Target, an HMA domain-containing protein from Alphaproteobacteria: MSTVFDVEKMSCQNCVKHVTKAVQGVEPGAQVQVELSTGKVTVTPSPADPGAVAKAIQDAGYPAQVAG

Starting nanobody (VHH): QVQLQESGGGSVQAGGSLTLSCAASGYTDSIKTMGWFRQAPGKENEGVAAISVRYGRTTYADSVKGRFTISRDNAKDTVYLRMNSLKPEDTAIYYCASDPVSFLSPEGVDYWGQGTQVTVSS

The predicted pose of the binder on its target:
Amino acid sequence: MSTVFDVEKMSCQNCVKHVTKAVQGVEPGAQVQVELSTGKVTVTPSPADPGAVAKAIQDAGYPAQVAG
Amino acid sequence: QVQLQESGGGSVQAGGSLTLSCAASGYTDSIKTMGWFRQAPGKENEGVAAISVRYGRTTYADSVKGRFTISRDNAKDTVYLRMNSLKPEDTAIYYCASDPVSFLSPEGVDYWGQGTQVTVSS
């Protein structure tokens, strides 16, 4: 199962690295897929606390919320 | 700048145990994840275990699940890898690492330790 986040202000590959490390700072085993064109960040498997993941991305400087 | 220093490596017989330590110093407040990678002679560097600094969540390579435990002492900025039921195939140089982009790959690691040798004889 996966959780998708809507993430704003990702403009380049360094942003992808920063968001990925922020997610893995909460869930170190997570696979993170970033689609820059849509701002979708998919975390697999679904984190136990999606709110903590969204906050970690926000703290890294990227507005974020759980999609849908 | 962050410095990572490993310790606790050595030689043991198969079935034995060792505990590795990784002490972090410098600007450690920015570290989000700490973990261990290992490289056996002639093999690629592989992820072993990682721990979230803030949340304490852990992940392990399938080959070490149930045998290895990663933990952290928040007061000392030190991460431990307790290795039980050691096998000859666990023989490798073990490296402490901070903030990999992927646990499975050494790419994007912010800081590496110098490595500590673990040798498991049959």
């Amino acid at each position: 199962m996966s959780t998708v986040f809507d993430v704003e202000k990702m403009s380049c590959q360094n942003c992808v690295k920063h968001v990925t490390k922020a997610v893995q700072g909460v869930e170190p085993g997570a696979q993170v897929q970033v689609e820059l064109s849509t701002g979708k960040v998919t975390v697999t498997p679904s984190p136990a606390d999606p709110g903590a993941v969204a906050k970690a991305i926000q703290d890294a400087g990227y507005p974020a919320q759980v999609a849908g | 700048q962050v410095q990572l220093q490993e310790s606790g490596g050595g030689s043991v017989q198969a079935g034995g145990s060792l505990t590795l330590s990784c002490a972090a110093s410098g600007y450690t407040d920015s570290i989000k994840t700490m973990g261990w990678f290992r490289q056996a002679p002639g093999k690629e560097n592989e992820g072993v275990a990682a721990i979230s600094v803030r949340y304490g969540r852990t992940t392990y390579a399938d080959s070490v699940k149930g045998r290895f435990t990663i933990s952290r002492d928040n007061a000392k900025d030190t991460v431990y890898l307790r290795m039980n039921s050691l096998k000859p195939e666990d023989t490798a140089i073990y490296y402490c690492a901070s903030d990999p982009v992927s646990f499975l790959s050494p790419e994007g690691v912010d800081y590496w330790g110098q490595g500590t040798q673990v040798t498991v004889s049959s």

The site on the target comprised helical residues Lys17, Thr20, Lys21, Ala22, Gln24, Gly25, Val26, Ala52, Lys55, Ala56 and Asp59, together with loop residues Glu27, Pro28 and Gly29. Numbering ran sequentially along each chain, without an antibody scheme. All structures and effects described here were computed, and none was measured. Every mutation was made in the nanobody, on the working design: the best sequence so far, initially the starting one.

In comparison to the working design, the variant carrying Phe103Tyr showed no change in predicted affinity. Phe103, in CDR3, had only grazed target Gln24 and Pro28, whereas tyrosine lay against target Gly29. The new contact brought no clear advantage, and the mutation was set aside.

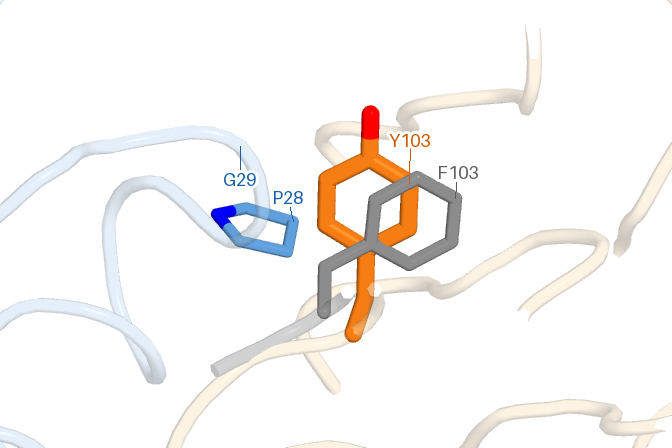
Phe103Tyr near target Pro28 and Gly29, with the old side chain in gray, the new one in orange and target residues in blue. Here and below, any dashes link polar atoms that lie close in one sampled model; the description keeps to bonds found in a majority of the models.

Next came Arg54Tyr with Asp99Ser, which tended to worsen predicted binding. Arg54 in CDR2 had brushed target Asp59, and the backbone of Asp99 in CDR3 had hydrogen-bonded to target Lys21. The variant could not be placed reliably on the target. Each mutation removed a charge near an opposite one, so either could have contributed.

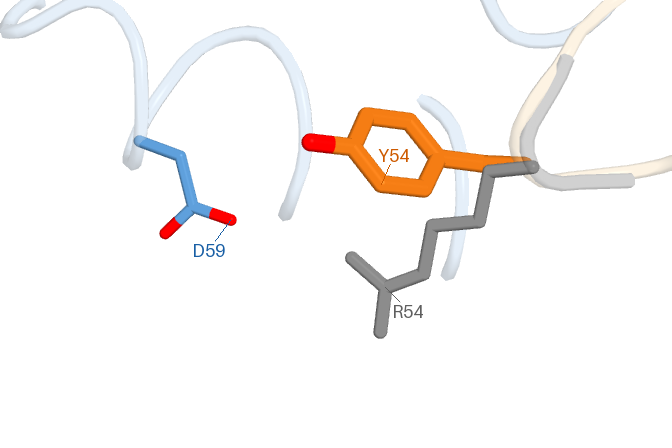
Arg54Tyr, overlaid on the earlier pose, with target Asp59.

For the Thr33Met and Tyr55Phe variant, the computed strength of binding shrank. Thr33 in CDR1 had hydrogen-bonded to the backbone of target Gln24, while Tyr55 in CDR2 had rested on target Val26 and Ala52. Both mutations removed a hydroxyl, and methionine also added length. With no dependable pose, their effects could not be separated.

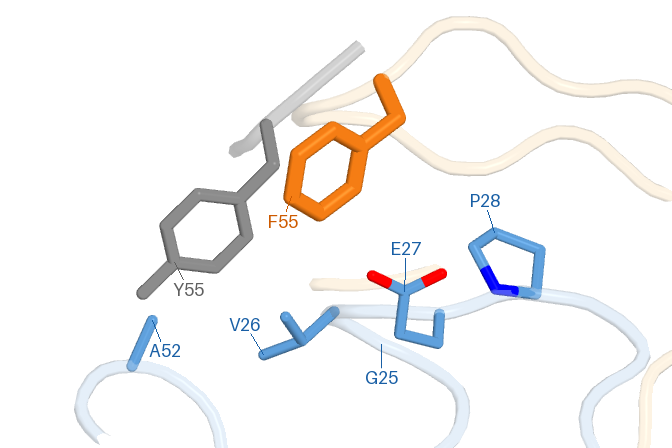
Tyr55Phe with target Gly25, Val26, Glu27, Pro28 and Ala52.

Binding to the target under Gly108Ser was predicted to be impaired. This CDR3 glycine had made a backbone hydrogen bond to target Lys21, and the variant's placement was uncertain. Serine has the same backbone atoms but less freedom to bend, so the loop may have needed glycine to present that bond.

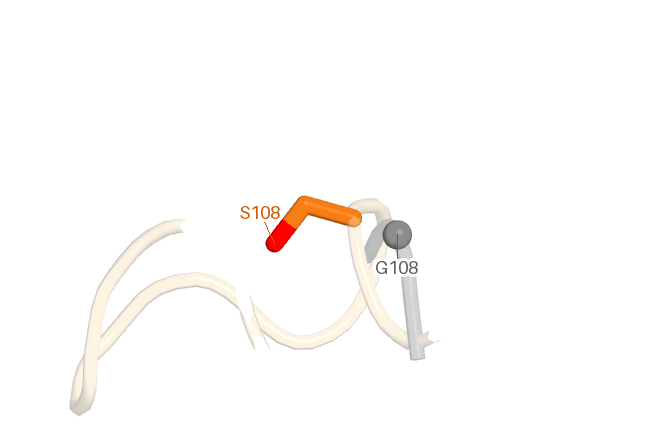
Gly108Ser, with no target residue close enough to be drawn.

For Asp99Gly, the computed call was worse. No convincing complex emerged to show what became of the backbone bond to target Lys21. Glycine removed a negative charge near that lysine and may also have loosened CDR3.

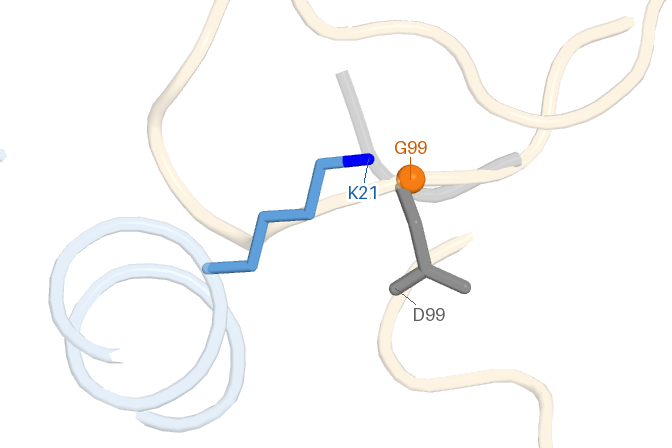
Asp99Gly, overlaid on the earlier pose, with target Lys21.

Against the working design, the nanobody carrying Lys32Asn and Pro100Phe showed about the same predicted affinity. Lys32 in CDR1 had leaned on target Ala22, but the shorter asparagine only skimmed target Lys21 and Gly25. In CDR3, phenylalanine kept proline's faint contacts with target Lys21 and Gln24 and added one with Pro28. Elsewhere, Asp99 lost its backbone bond to target Lys21, and Val101 came away from target Lys17. The contacts did not explain why these losses were tolerated, and the pair was not kept.

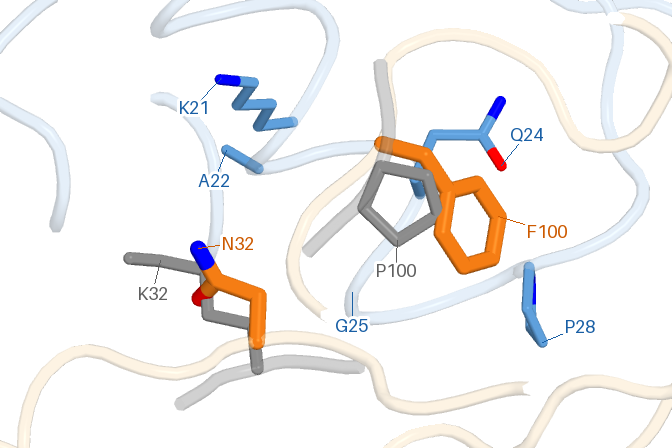
Lys32Asn and Pro100Phe with target Lys21, Ala22, Gln24, Gly25 and Pro28.

Lys32Arg tended to leave modelled binding alone. Arginine retained the positive charge and the contact with target Ala22, and it also reached target Gly25. The position seemed permissive, and lysine stayed.

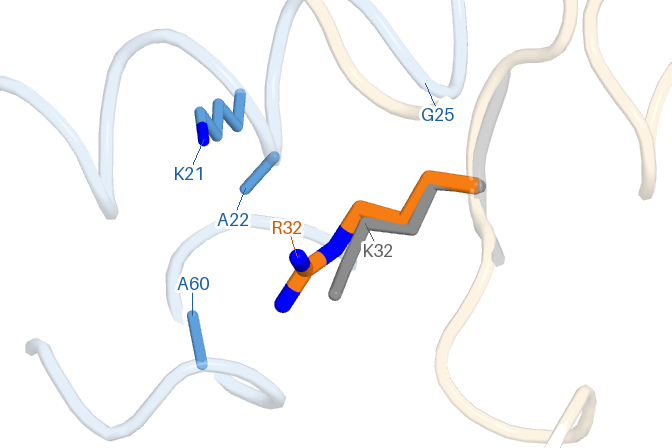
Lys32Arg with target Lys21, Ala22, Gly25 and Ala60.

With Thr33Ser and Phe103Tyr together, the predicted strength of binding fell, and the pose became unreliable. Phe103Tyr alone had been neutral, which cast suspicion on Thr33Ser, although it was not tested singly. Serine could in principle still bond to the backbone of target Gln24, so threonine's methyl group may have mattered for fit.

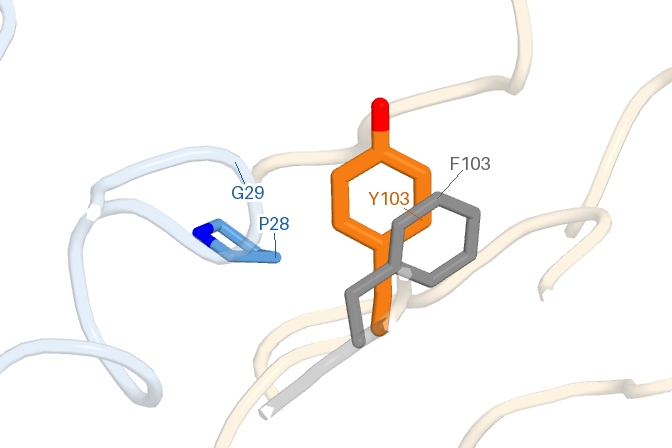
Phe103Tyr with target Pro28 and Gly29.

Under Thr33Ile and Phe103Asp, modelled binding was impaired, with no well-defined arrangement on the target. Isoleucine kept threonine's branching but replaced the hydroxyl that had bonded to target Gln24 with a larger, nonpolar group. Aspartate put a charge where an aromatic ring had skirted target Gln24 and Pro28. Either change was a plausible cause.

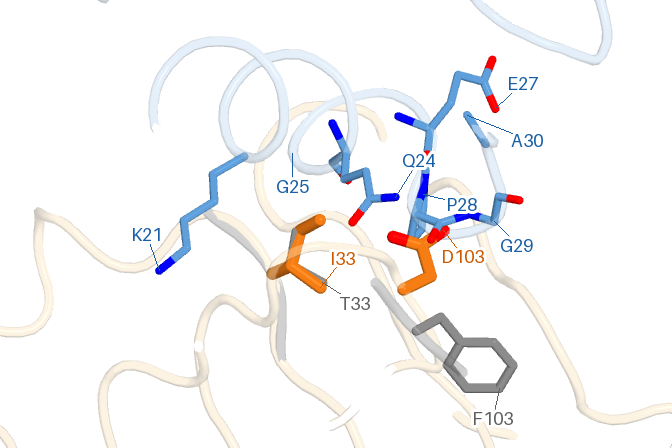
Thr33Ile and Phe103Asp, overlaid on the earlier pose, with target Lys21, Gln24, Gly25 and Glu27 to Ala30.

The prediction for Tyr55Ala was weaker binding, and the nanobody found no settled position. Tyrosine had covered the nonpolar patch formed by target Val26 and Ala52. Alanine lacked both the ring and its hydroxyl and was probably too small to reach that surface.

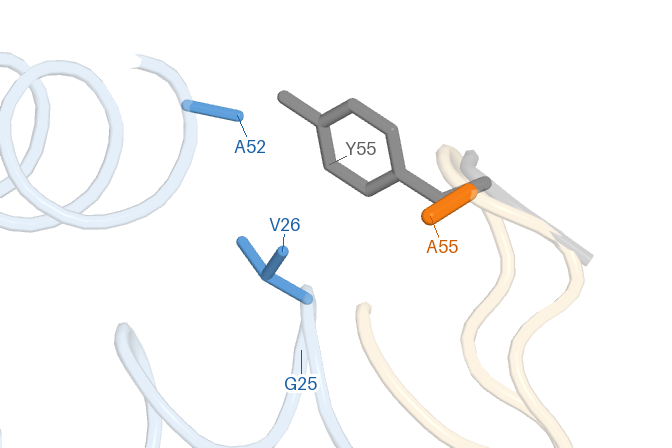
Tyr55Ala, overlaid on the earlier pose, with target Gly25, Val26 and Ala52.

Relative to the working design, the Asp99Val variant showed a loss of predicted affinity, and its binding geometry was unresolved. Valine placed a branched, nonpolar group near target Lys21. Like serine and glycine before it, it offered no charge to complement the lysine.

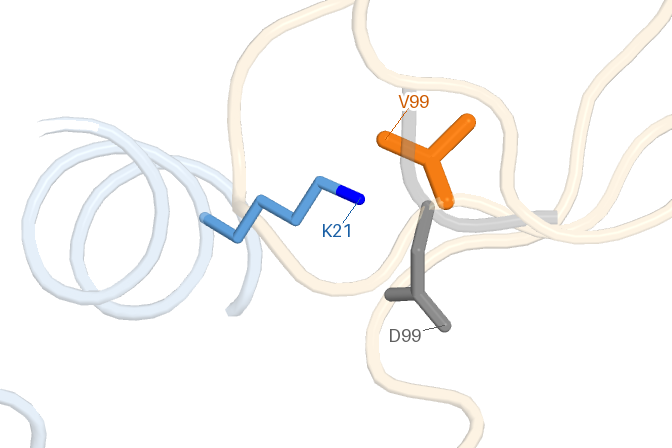
Asp99Val, overlaid on the earlier pose, with target Lys21.

Asp110Ala tended to weaken computed binding. Asp110 in CDR3 had formed a salt bridge with target Lys21, which alanine could not make. The variant gave no trustworthy pose, consistent with that charge pair helping to anchor the loop.

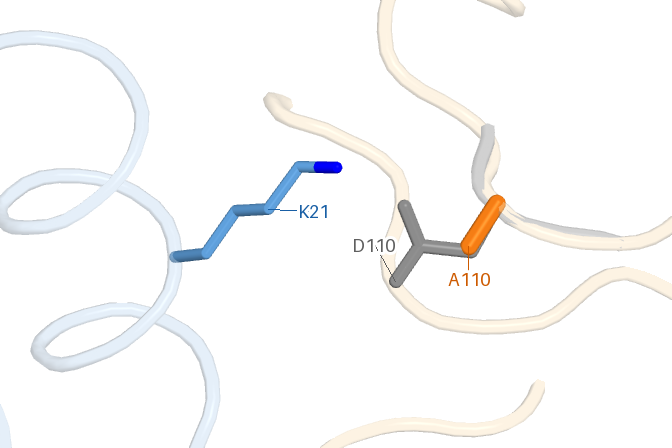
Asp110Ala, overlaid on the earlier pose, with target Lys21.

For the Asp99Asn variant, the expected strength of binding declined, and its placement was doubtful. Asparagine is close to aspartate in size and shape but is neutral. Although the original hydrogen bond to target Lys21 came from the backbone, the replacements together suggested that the carboxylate mattered, either by attracting the lysine or by shaping CDR3.

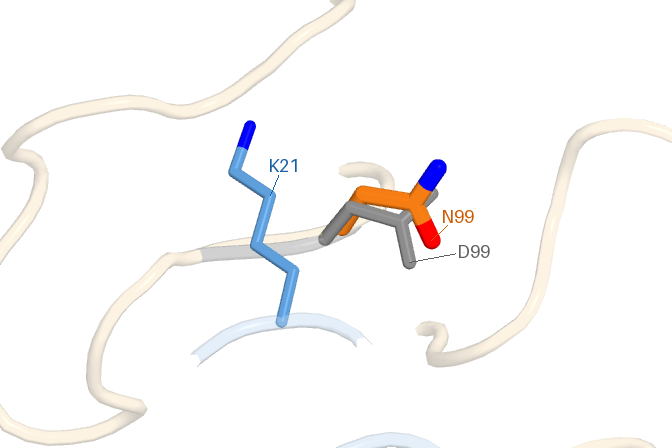
Asp99Asn with target Lys21.

Binding under Arg54Gln was predicted to be preserved. Arginine's marginal contact with target Asp59 disappeared, and glutamine made no consistent contact of its own. The positive charge thus appeared dispensable in this design, but without a gain the mutation was dropped.

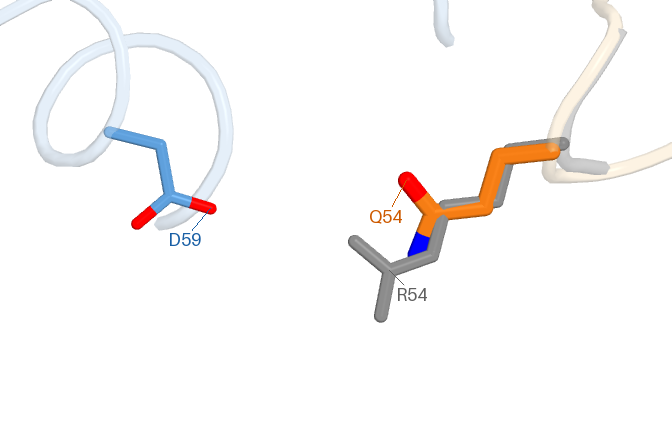
Arg54Gln with target Asp59.

For Tyr55Phe with Ser102Arg, the computed verdict was worse, and no credible pose was obtained. Phenylalanine retained a ring for target Val26 and Ala52 but lacked the hydroxyl. In CDR3, a long cation replaced a small serine that had just reached target Gln24. Both variants containing Tyr55Phe had now lost ground, but each carried a second mutation, leaving the hydroxyl's role open.

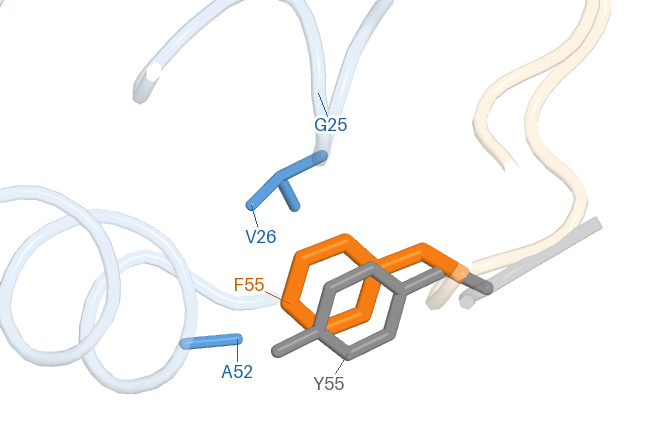
Tyr55Phe, overlaid on the earlier pose, with target Gly25, Val26 and Ala52.

Compared with the working design, the nanobody carrying Ser52Pro showed lower predicted affinity and could not be positioned with confidence. Ser52 in CDR2 had hydrogen-bonded to the backbone of target Gly25 and sat against target Pro28. Proline's rigid ring may have crowded this close approach or distorted CDR2.

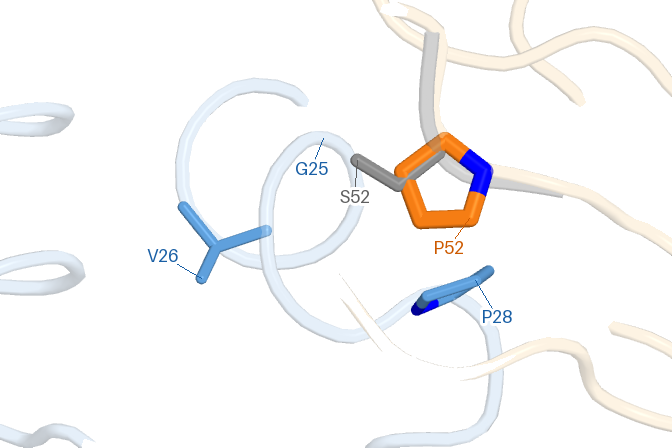
Ser52Pro, overlaid on the earlier pose, with target Gly25, Val26 and Pro28.

Then came Ser52Gly with Pro100Leu, which improved predicted binding by a large margin. Glycine gave up serine's hydrogen bond and only lightly touched target Gln24, Gly25 and Pro28. Leucine, like proline, merely grazed target Lys21 and Gln24. Around them, Thr33 exchanged its hydrogen bond for packing against target Gln24, Arg54 settled against target Ala56, and Asp99 lost its backbone bond to target Lys21. Removing a side chain from CDR2 and a proline constraint from CDR3 may have let the loops seat better, although neither mutation could be credited alone. Both were carried forward into a new working design.

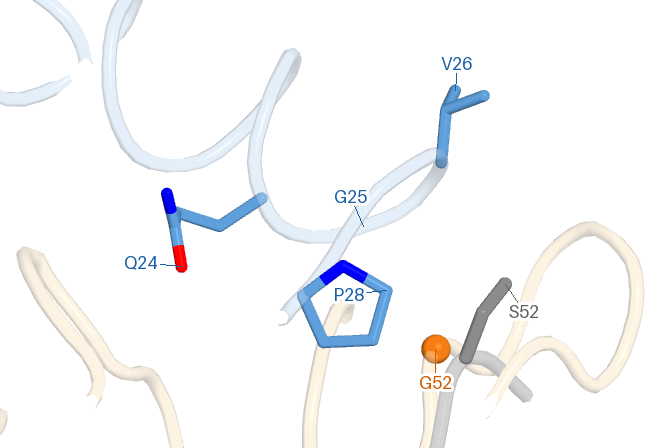
Ser52Gly with target Gln24, Gly25, Val26 and Pro28.

When Phe103Tyr was made on this background, the predicted strength of binding grew, and it was kept. As before, faint contacts with target Gln24 and Pro28 gave way to packing against target Gly29, where the absence of a side chain leaves room for a ring. The same local change had been neutral in the starting design, so it did not explain the difference. The benefit apparently depended on one or both of the preceding mutations.

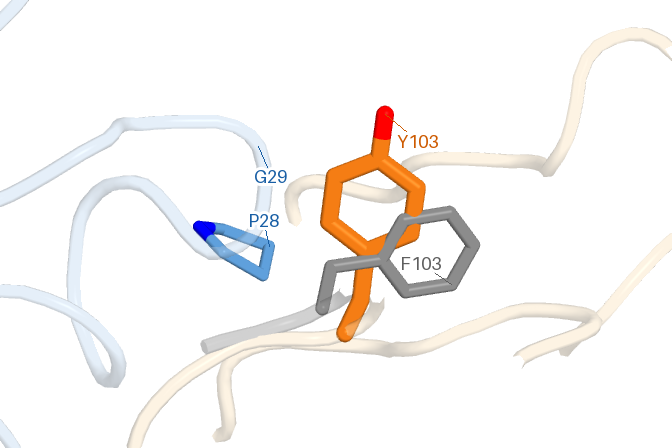
Phe103Tyr with target Pro28 and Gly29.

The best design overall carried Ser52Gly, Pro100Leu and Phe103Tyr. It was predicted to bind far better than the starting nanobody, with moderate confidence in its modelled interface.

Final sequence: QVQLQESGGGSVQAGGSLTLSCAASGYTDSIKTMGWFRQAPGKENEGVAAIGVRYGRTTYADSVKGRFTISRDNAKDTVYLRMNSLKPEDTAIYYCASDLVSYLSPEGVDYWGQGTQVTVSS

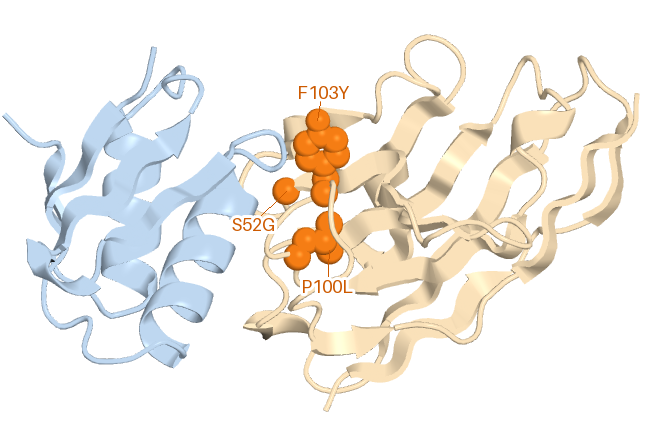
The final complex, with the target in pale blue, the nanobody in pale orange and side chains that differ from the start as orange spheres.

Overall, the predictions favored a binder that surrounded target Lys21 with an acidic CDR3. In the final model, nanobody Asp110 formed a salt bridge to it, Asp99 lay against it and Gly108 offered a backbone hydrogen bond, while Val101 contacted both it and target Thr20. They also favored a large aromatic residue at nanobody position 55, preferably tyrosine, over target Val26 and Ala52, and threonine at position 33 against target Gln24.

The preferred combination was glycine at nanobody position 52 with leucine at 100, and in that setting tyrosine at 103 against target Gly29. Nanobody Arg57 paired with target Glu27, and Thr59 lay on target Pro28 and Gly29, though neither was varied. Arg54 ended with a salt bridge to target Asp59 and a backbone bond to target Gly25, but had been replaceable by glutamine in the starting design, where position 32 was also tolerant.

The changes to avoid in the nanobody, judged by predictions on the starting design, were neutralizing Asp99 or Asp110, adding a side chain at Gly108, trimming Tyr55 to alanine and placing proline at position 52. Replacing Thr33 was also disfavored, although that evidence came only from paired mutations.